This site offers a binder an exposed β-strand edge, whose backbone needs hydrogen-bond partners, beside a largely nonpolar surface that needs covering. The target is trafficking protein particle complex subunit 9-like isoform X2 from Stegostoma tigrinum, possibly just one domain of it, and the binder is a 74-residue miniprotein. All structures and effects here are computed, and none rests on a binding measurement.

Target: MLGNQVDVFVAGKPCDCDVVVECRAGDPTSLEVKLTNQSKGTVGPFALTVIPYQDYQNGVHNNDLGNAVTSIGSNTFYIDAVKSTEDCVCSGALLFLYAGDYYLNIKFHDDNSNRELPLSWFCLPSVHVRAMDPIQQAKF

Starting binder: GPPPPAKYEVRVEVDGREEAPVPLASDEELADFVKRKFREARERRDRSIIIIVPAGSLSEAFRIAFLVRDALRQ

Folding the sequences together gives this model.
Amino acid sequence: MLGNQVDVFVAGKPCDCDVVVECRAGDPTSLEVKLTNQSKGTVGPFALTVIPYQDYQNGVHNNDLGNAVTSIGSNTFYIDAVKSTEDCVCSGALLFLYAGDYYLNIKFHDDNSNRELPLSWFCLPSVHVRAMDPIQQAKF
Amino acid sequence: GPPPPAKYEVRVEVDGREEAPVPLASDEELADFVKRKFREARERRDRSIIIIVPAGSLSEAFRIAFLVRDALRQ
């Protein structure tokens, strides 16, 4: 049962299964998360948490900071109650200092208790971001 | 008097391990904190560092992102 459709945009580009969204390392990049209430009743309020991470098994084997990940921006968004067929958009920024593959873990919480809500209530895309053209390292 | 309220509650994850959240009172403290965390990560040869700075609006999120970027380019 899918009552809440979730769409994610990084650098204005939609994220989906088998899609890699490219952005520029060193340039702040937009993040938008859109929740659409496809049920007949009002849903929420929710808290939404976004946590970036990397898959170390695919790319990083040494201790050189040149492969370090930095993600800057809001990671918790508060969504007011959303009426049937309406949507809500949360917006933030990400900063990836170095080239690499990044993933976003998206979770929803009860606004009052901060208890994680079941992911089965939400239709979530896979979010895979590839940051390109690394920043010159001389000034870090 | 009581201490000034925190302007930021910054979360840090190093090599997949989350550290305790750090309250910071100002932009200057944030810039200094980020510089220190990156310097420490280089010294320890950490592979990954993720710094999360909550923001209440899109414009604030971008302002913070540019602040941090500029601090790290020092």

At the outset, the binder's third strand pairs with target Val69 and Gly73 through Ile49 and Val53. Its second helix covers target Pro28, Ile72, Ala93 and Leu95, while Phe38 of its first helix rests on target Leu65 and Leu97. Each step edits the binder and is compared with the template, the best design so far.

Step 1 combines p.Arg11Thr and p.Val53Ile, and predicted affinity is about the same. In the first strand, Arg11 only grazes target Asn75, so threonine gives up little. Ile53, like valine a β-branched strand former, keeps the packing on target Ile72 and the backbone bond to Gly73. Neither edit is kept.

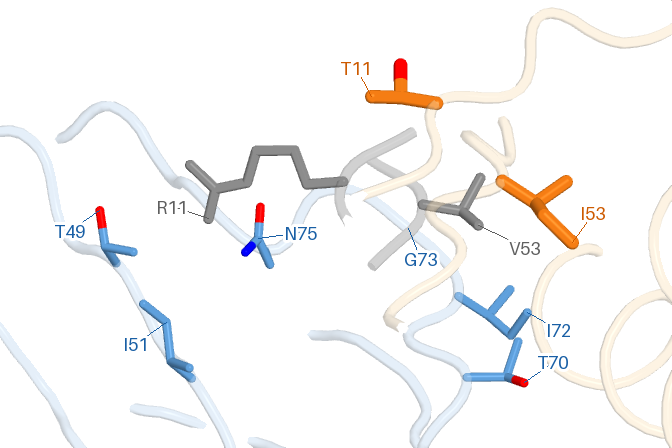
Edits p.Val53Ile and p.Arg11Thr near target Ile72, Gly73 and Asn75, with old side chains gray, new ones orange and target residues blue. In every panel, a dashed line is a polar contact in that particular model; the text counts only contacts that most of the models share.

Step 2, with p.Arg42Gly, p.Phe62Leu, p.Ala65Met and p.Arg69Asn, is predicted to diminish binding sharply. No reliable pose emerges. In the template, binder Arg42 touches target Leu65, Phe62 and Ala65 share target Pro28, and Arg69 lies on target Leu95. Disturbing so much helix packing at once may explain the loss, but no single edit can be blamed.

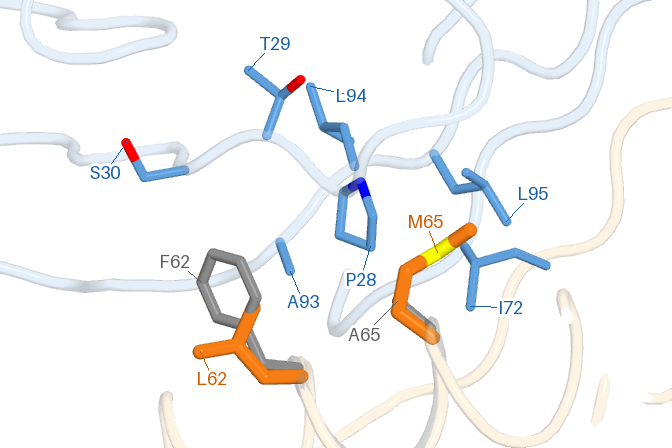
Edits p.Ala65Met and p.Phe62Leu, overlaid on the earlier pose, with target Pro28, Ile72 and Ala93.

With p.Leu58Met and p.Ala61Leu in step 3, the modelled interaction holds level. Both sit in the second helix. Met58 gives up leucine's contact with target Ser91 and Gly92, while Leu61 settles on target Ala93 and binder Phe62 loses Ser30 and Ala93. Packing seems merely redistributed, and the template stays.

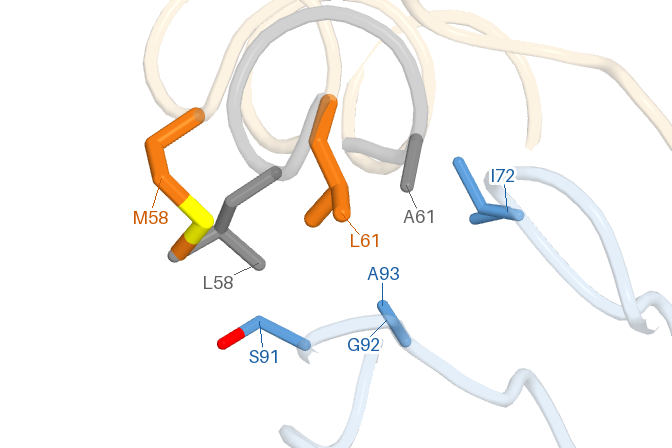
Edits p.Ala61Leu and p.Leu58Met beside target Ser91, Gly92 and Ala93.

Step 4 brings p.Asp15Asn, p.Leu58Phe, p.Ala61Ser and p.Leu72Met, again with little change in predicted affinity. Binder loop position 15 has no lasting contact either way. Phe58 still covers target Ser91 and Gly92, Met72 still covers Leu97, and the small Ser61 fits against Gly92 and Ala93. These tolerated edits are not carried forward.

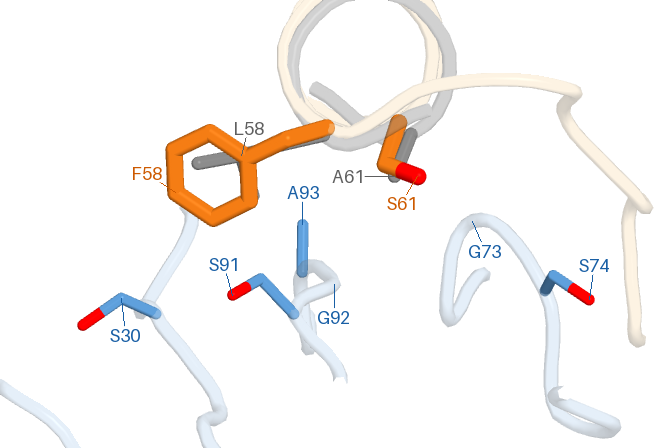
Edits p.Ala61Ser and p.Leu58Phe with target Ser91, Gly92 and Ala93.

After p.Phe62Leu, p.Ala65Met, p.Val68Asn and p.Leu72Phe in step 5, the binder is far less likely to bind, by the model, and has no dependable pose. The edits at 62 and 65 recur from step 2, casting suspicion on the packing around target Pro28. However, polar Asn68 also replaces a valine near target Ile72 and Leu95, and Phe72 adds bulk at Leu97, so the cause stays open.

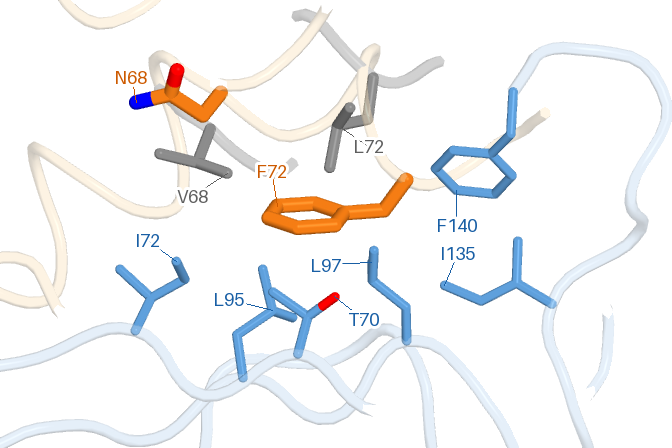
Edits p.Leu72Phe and p.Val68Asn, overlaid on the earlier pose, near target Ile72, Leu95 and Leu97.

Step 6 pairs p.Val53Ala with p.Arg69Phe, and the modelled interaction gets much weaker. The pose is uncertain. Alanine shortens the side chain that covered target Ile72 and favors strands less than valine, while phenylalanine puts a rigid ring where flexible arginine lay on target Leu95. Either could be responsible.

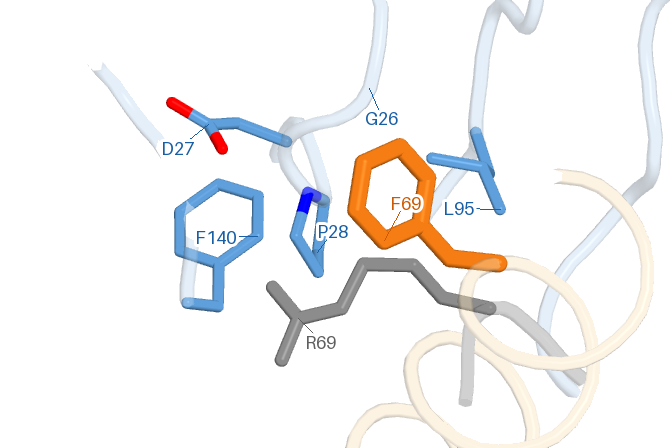
Edit p.Arg69Phe among target Gly26, Asp27, Pro28 and Leu95.

Predicted affinity is lower in step 7, which makes p.Phe38Trp and p.Phe62Tyr. The original rings pack on target Leu65 and Leu97 and on target Pro28, Ser30 and Ala93, respectively. Their larger, more polar replacements may fit poorly, though there is no trustworthy pose to confirm it.

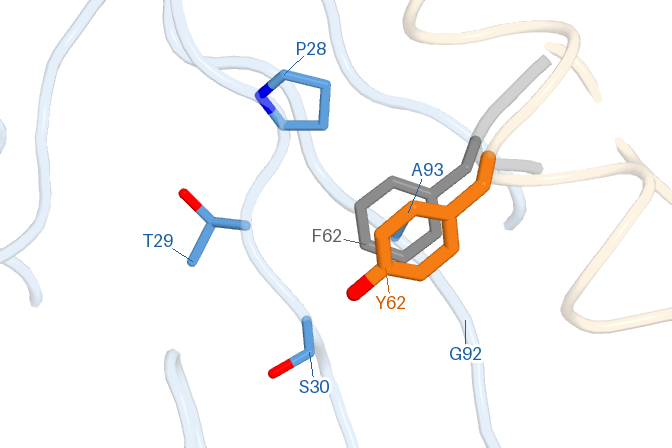
Edit p.Phe62Tyr facing target Pro28, Ser30 and Ala93.

In step 8, p.Ile49Pro and p.Val68Glu make the design less likely to bind, by the model, leaving its pose unresolved. Ile49 pairs with the backbone of target Val69, and proline lacks the amide hydrogen that strand pairing uses. Glu68 brings a charge toward nonpolar target Ile72 and Leu95. Both are plausible liabilities.

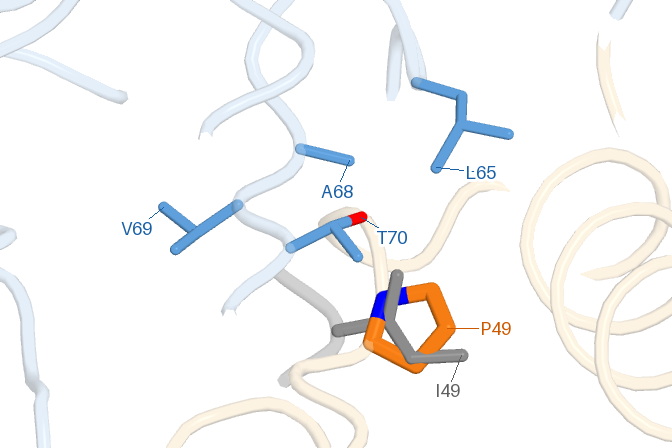
Edit p.Ile49Pro, overlaid on the earlier pose, beside target Ala68, Val69 and Thr70.

Step 9 tries p.Ile51Gln with p.Ala61Leu, and the modelled interaction gets weaker, with no convincing pose. Binder Ile51 only brushes target Ser71 and Ile72, as Ala61 does Ala93. Since Leu61 was tolerated in step 3, polar glutamine in the pairing strand is the likelier cause.

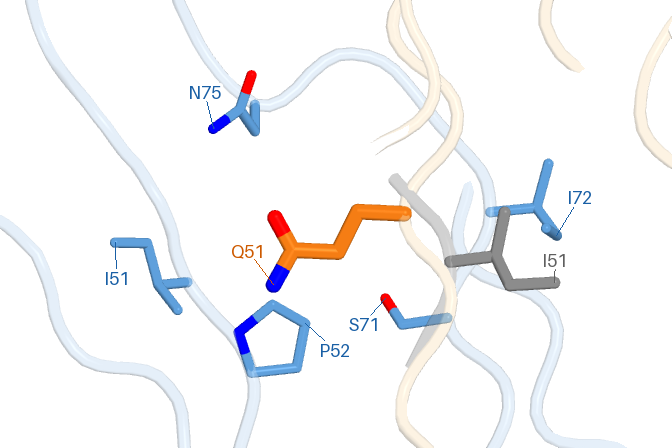
Edit p.Ile51Gln, overlaid on the earlier pose, near target Ser71, Ile72 and Asn75.

For p.Arg45Met and p.Leu72Tyr in step 10, predicted affinity is essentially unchanged. Binder loop position 45 skims target Asn63 with either side chain. Tyr72 keeps target Leu97 and adds packing and a hydrogen bond to Tyr98, which binder Phe38 now reaches too. The extra contacts bring no clear benefit, so the starting design remains the template.

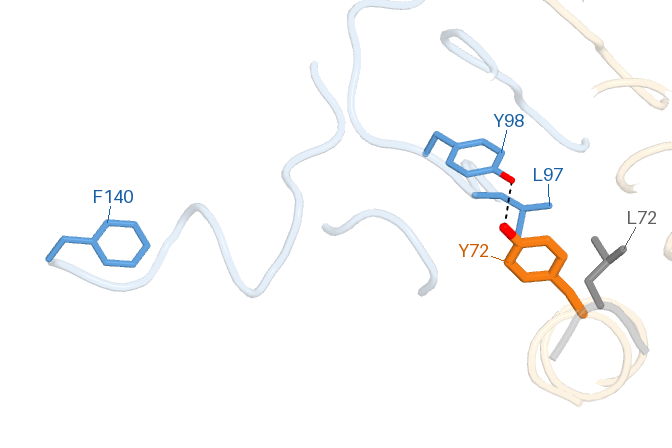
Edit p.Leu72Tyr with target Leu97, Tyr98 and Phe140.

Step 11 makes p.Ile51Leu and p.Ile52Asp, which are predicted to boost binding greatly. In the third strand, Leu51 forms a backbone bond with target Ser71, which isoleucine hardly touched. Asp52 keeps the contact with target Asn75 and adds hydrogen bonds to the backbone of Asn75 and Thr76. Fuller strand pairing and a polar partner for that turn could both contribute. This design becomes the template.

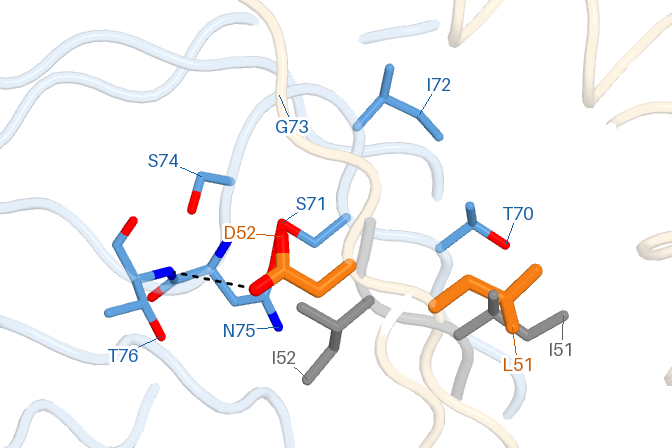
Edits p.Ile52Asp and p.Ile51Leu along target Ser71, Asn75 and Thr76.

With p.Glu13Ile, p.Ile49Leu, p.Leu58Gly and p.Phe62Met in step 12, predicted affinity is higher. Yet Ile13, like the glutamate, only grazes target Ile51, and Leu49 loses steady contact with target Leu65 and Val69. Gly58 largely leaves target Ser91 and Gly92, while Met62 keeps Pro28 and Ala93 but drops Thr29 and Ser30. The contacts do not explain the gain. All four edits enter the template.

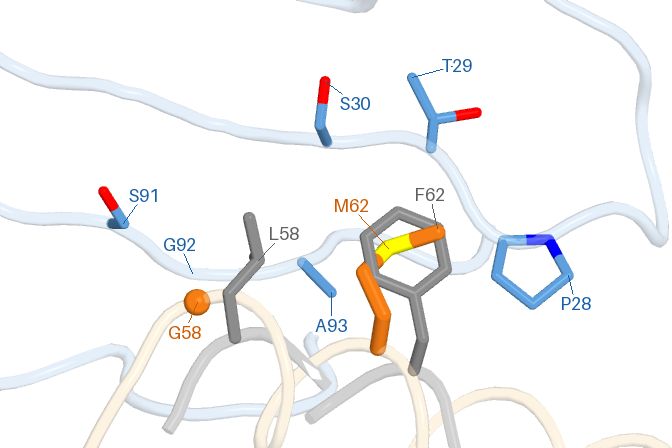
Edits p.Phe62Met and p.Leu58Gly near target Pro28, Ser91 and Ala93.

Step 13 introduces p.Arg11Tyr, p.Arg47Glu, p.Asp52Tyr and p.Ala61Leu, and the modelled interaction gets far weaker. The binder shifts, and positions 11 and 52 lose their hydrogen bonds to target Thr76. Tyr52 spreads over target Pro52, Ser71, Ile72 and Asn75, Leu61 moves to Ile72 and Leu95, and Glu47 bonds to His61. Meanwhile, binder Phe38, Met62 and Ala65 lose target Leu97, Ala93 and Pro28, respectively. The added bulk may force a poorer fit.

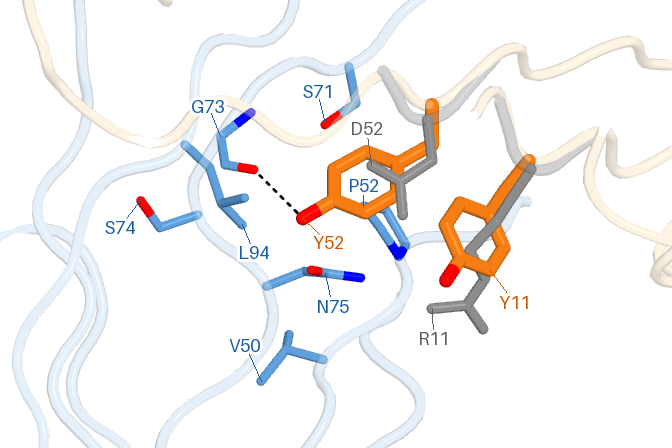
Edits p.Asp52Tyr and p.Arg11Tyr, with the old binder overlaid on the new pose, near target Pro52, Ser71 and Asn75.

The step 14 edits, p.Ala61Gln and p.Arg73Glu, are predicted to diminish binding severely. No credible pose remains. Glutamine puts a long polar group where alanine sat against target Gly92, and Glu73 reverses a charge near target Asp27. Crowding or repulsion could account for it.

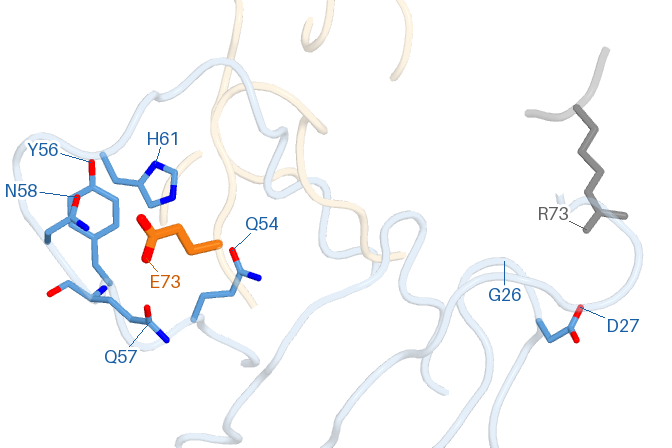
Edit p.Arg73Glu, overlaid on the earlier pose, near target Gly26 and Asp27.

In step 15, p.Leu51Met and p.Asp52Gly make the design more likely to bind, by the model. Leu51 has only light contacts in the current template, whereas Met51 pairs with the backbone of target Ser71 and Gly73 and packs on Ile72. Gly52 surrenders aspartate's hydrogen bonds, and binder Arg69 loses a salt bridge to target Asp27. Elsewhere, binder Asp46 pairs with target Asn67, and binder Ile13 and Ile50 pack on target Ile51 and Pro52. Closer strand seating seems to outweigh the losses, and both edits join the template.

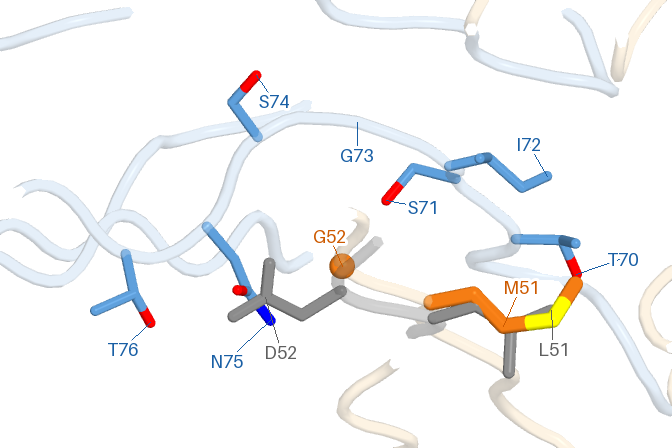
Edits p.Asp52Gly and p.Leu51Met along target Ser71, Ile72, Gly73 and Asn75.

Step 16 applies p.Asp46Asn and p.Met51Arg, and predicted affinity is much lower. Asn46 loses the backbone bond to target Asn67, and Arg51 loses both the pairing with Ser71 and Gly73 and the packing on Ile72. Binder Arg11 also releases target Thr76. As in step 9, a polar residue at 51 looks unsuitable, although neither step isolates it.

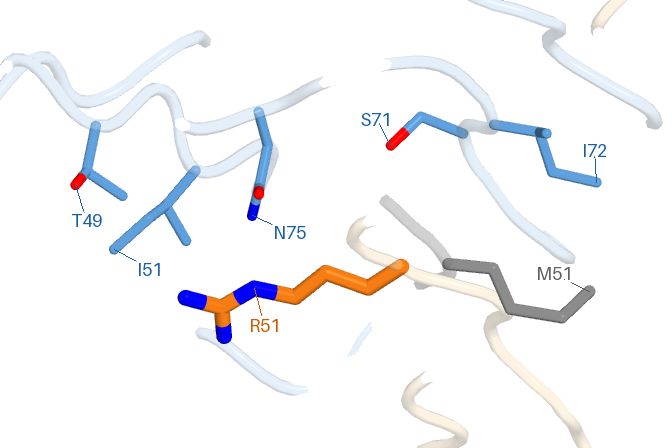
Edit p.Met51Arg near target Thr49, Ile51, Ser71 and Ile72.

The best design is the step 15 template, carrying p.Glu13Ile, p.Ile49Leu, p.Ile51Met, p.Ile52Gly, p.Leu58Gly and p.Phe62Met. Its interface is confidently modelled, and its predicted affinity is far higher than at the start.

Final binder: GPPPPAKYEVRVIVDGREEAPVPLASDEELADFVKRKFREARERRDRSLIMGVPAGSGSEAMRIAFLVRDALRQ

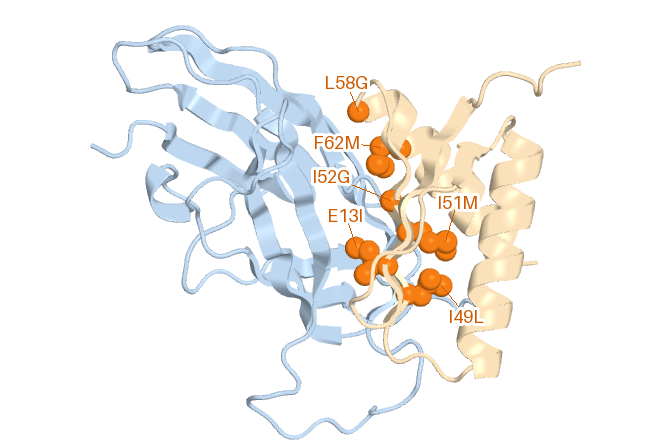
The whole final complex, with the target pale blue, the binder pale orange and side chains that differ from the start as orange spheres.

The predictions favor extended backbone pairing along target Asn67 to Gly73, supplied by binder positions 46, 47, 49, 51 and 53. They prefer leucine or methionine at 51, aspartate or glycine at 52, and valine or isoleucine at 53. Beside the strand, Ile13 and Ile50 cover target Ile51 and Pro52, while Arg11 bonds to Thr76.

On the helices, the favored design keeps small residues at 61 and 65, with Met62, Phe66, Val68 and the stem of Arg69 completing the cover of target Pro28, Ile72, Ala93 and Leu95. Phe38 and Leu72 hold target Leu97, and Arg42 bonds to Tyr98 and Phe140. Positions 58 and 72 tolerate variety. The predictions argue against proline in the pairing strand, polar residues at 51 or 68, bulk at 52 or 65, and an acid at 73, though each warning comes from edits made in combination.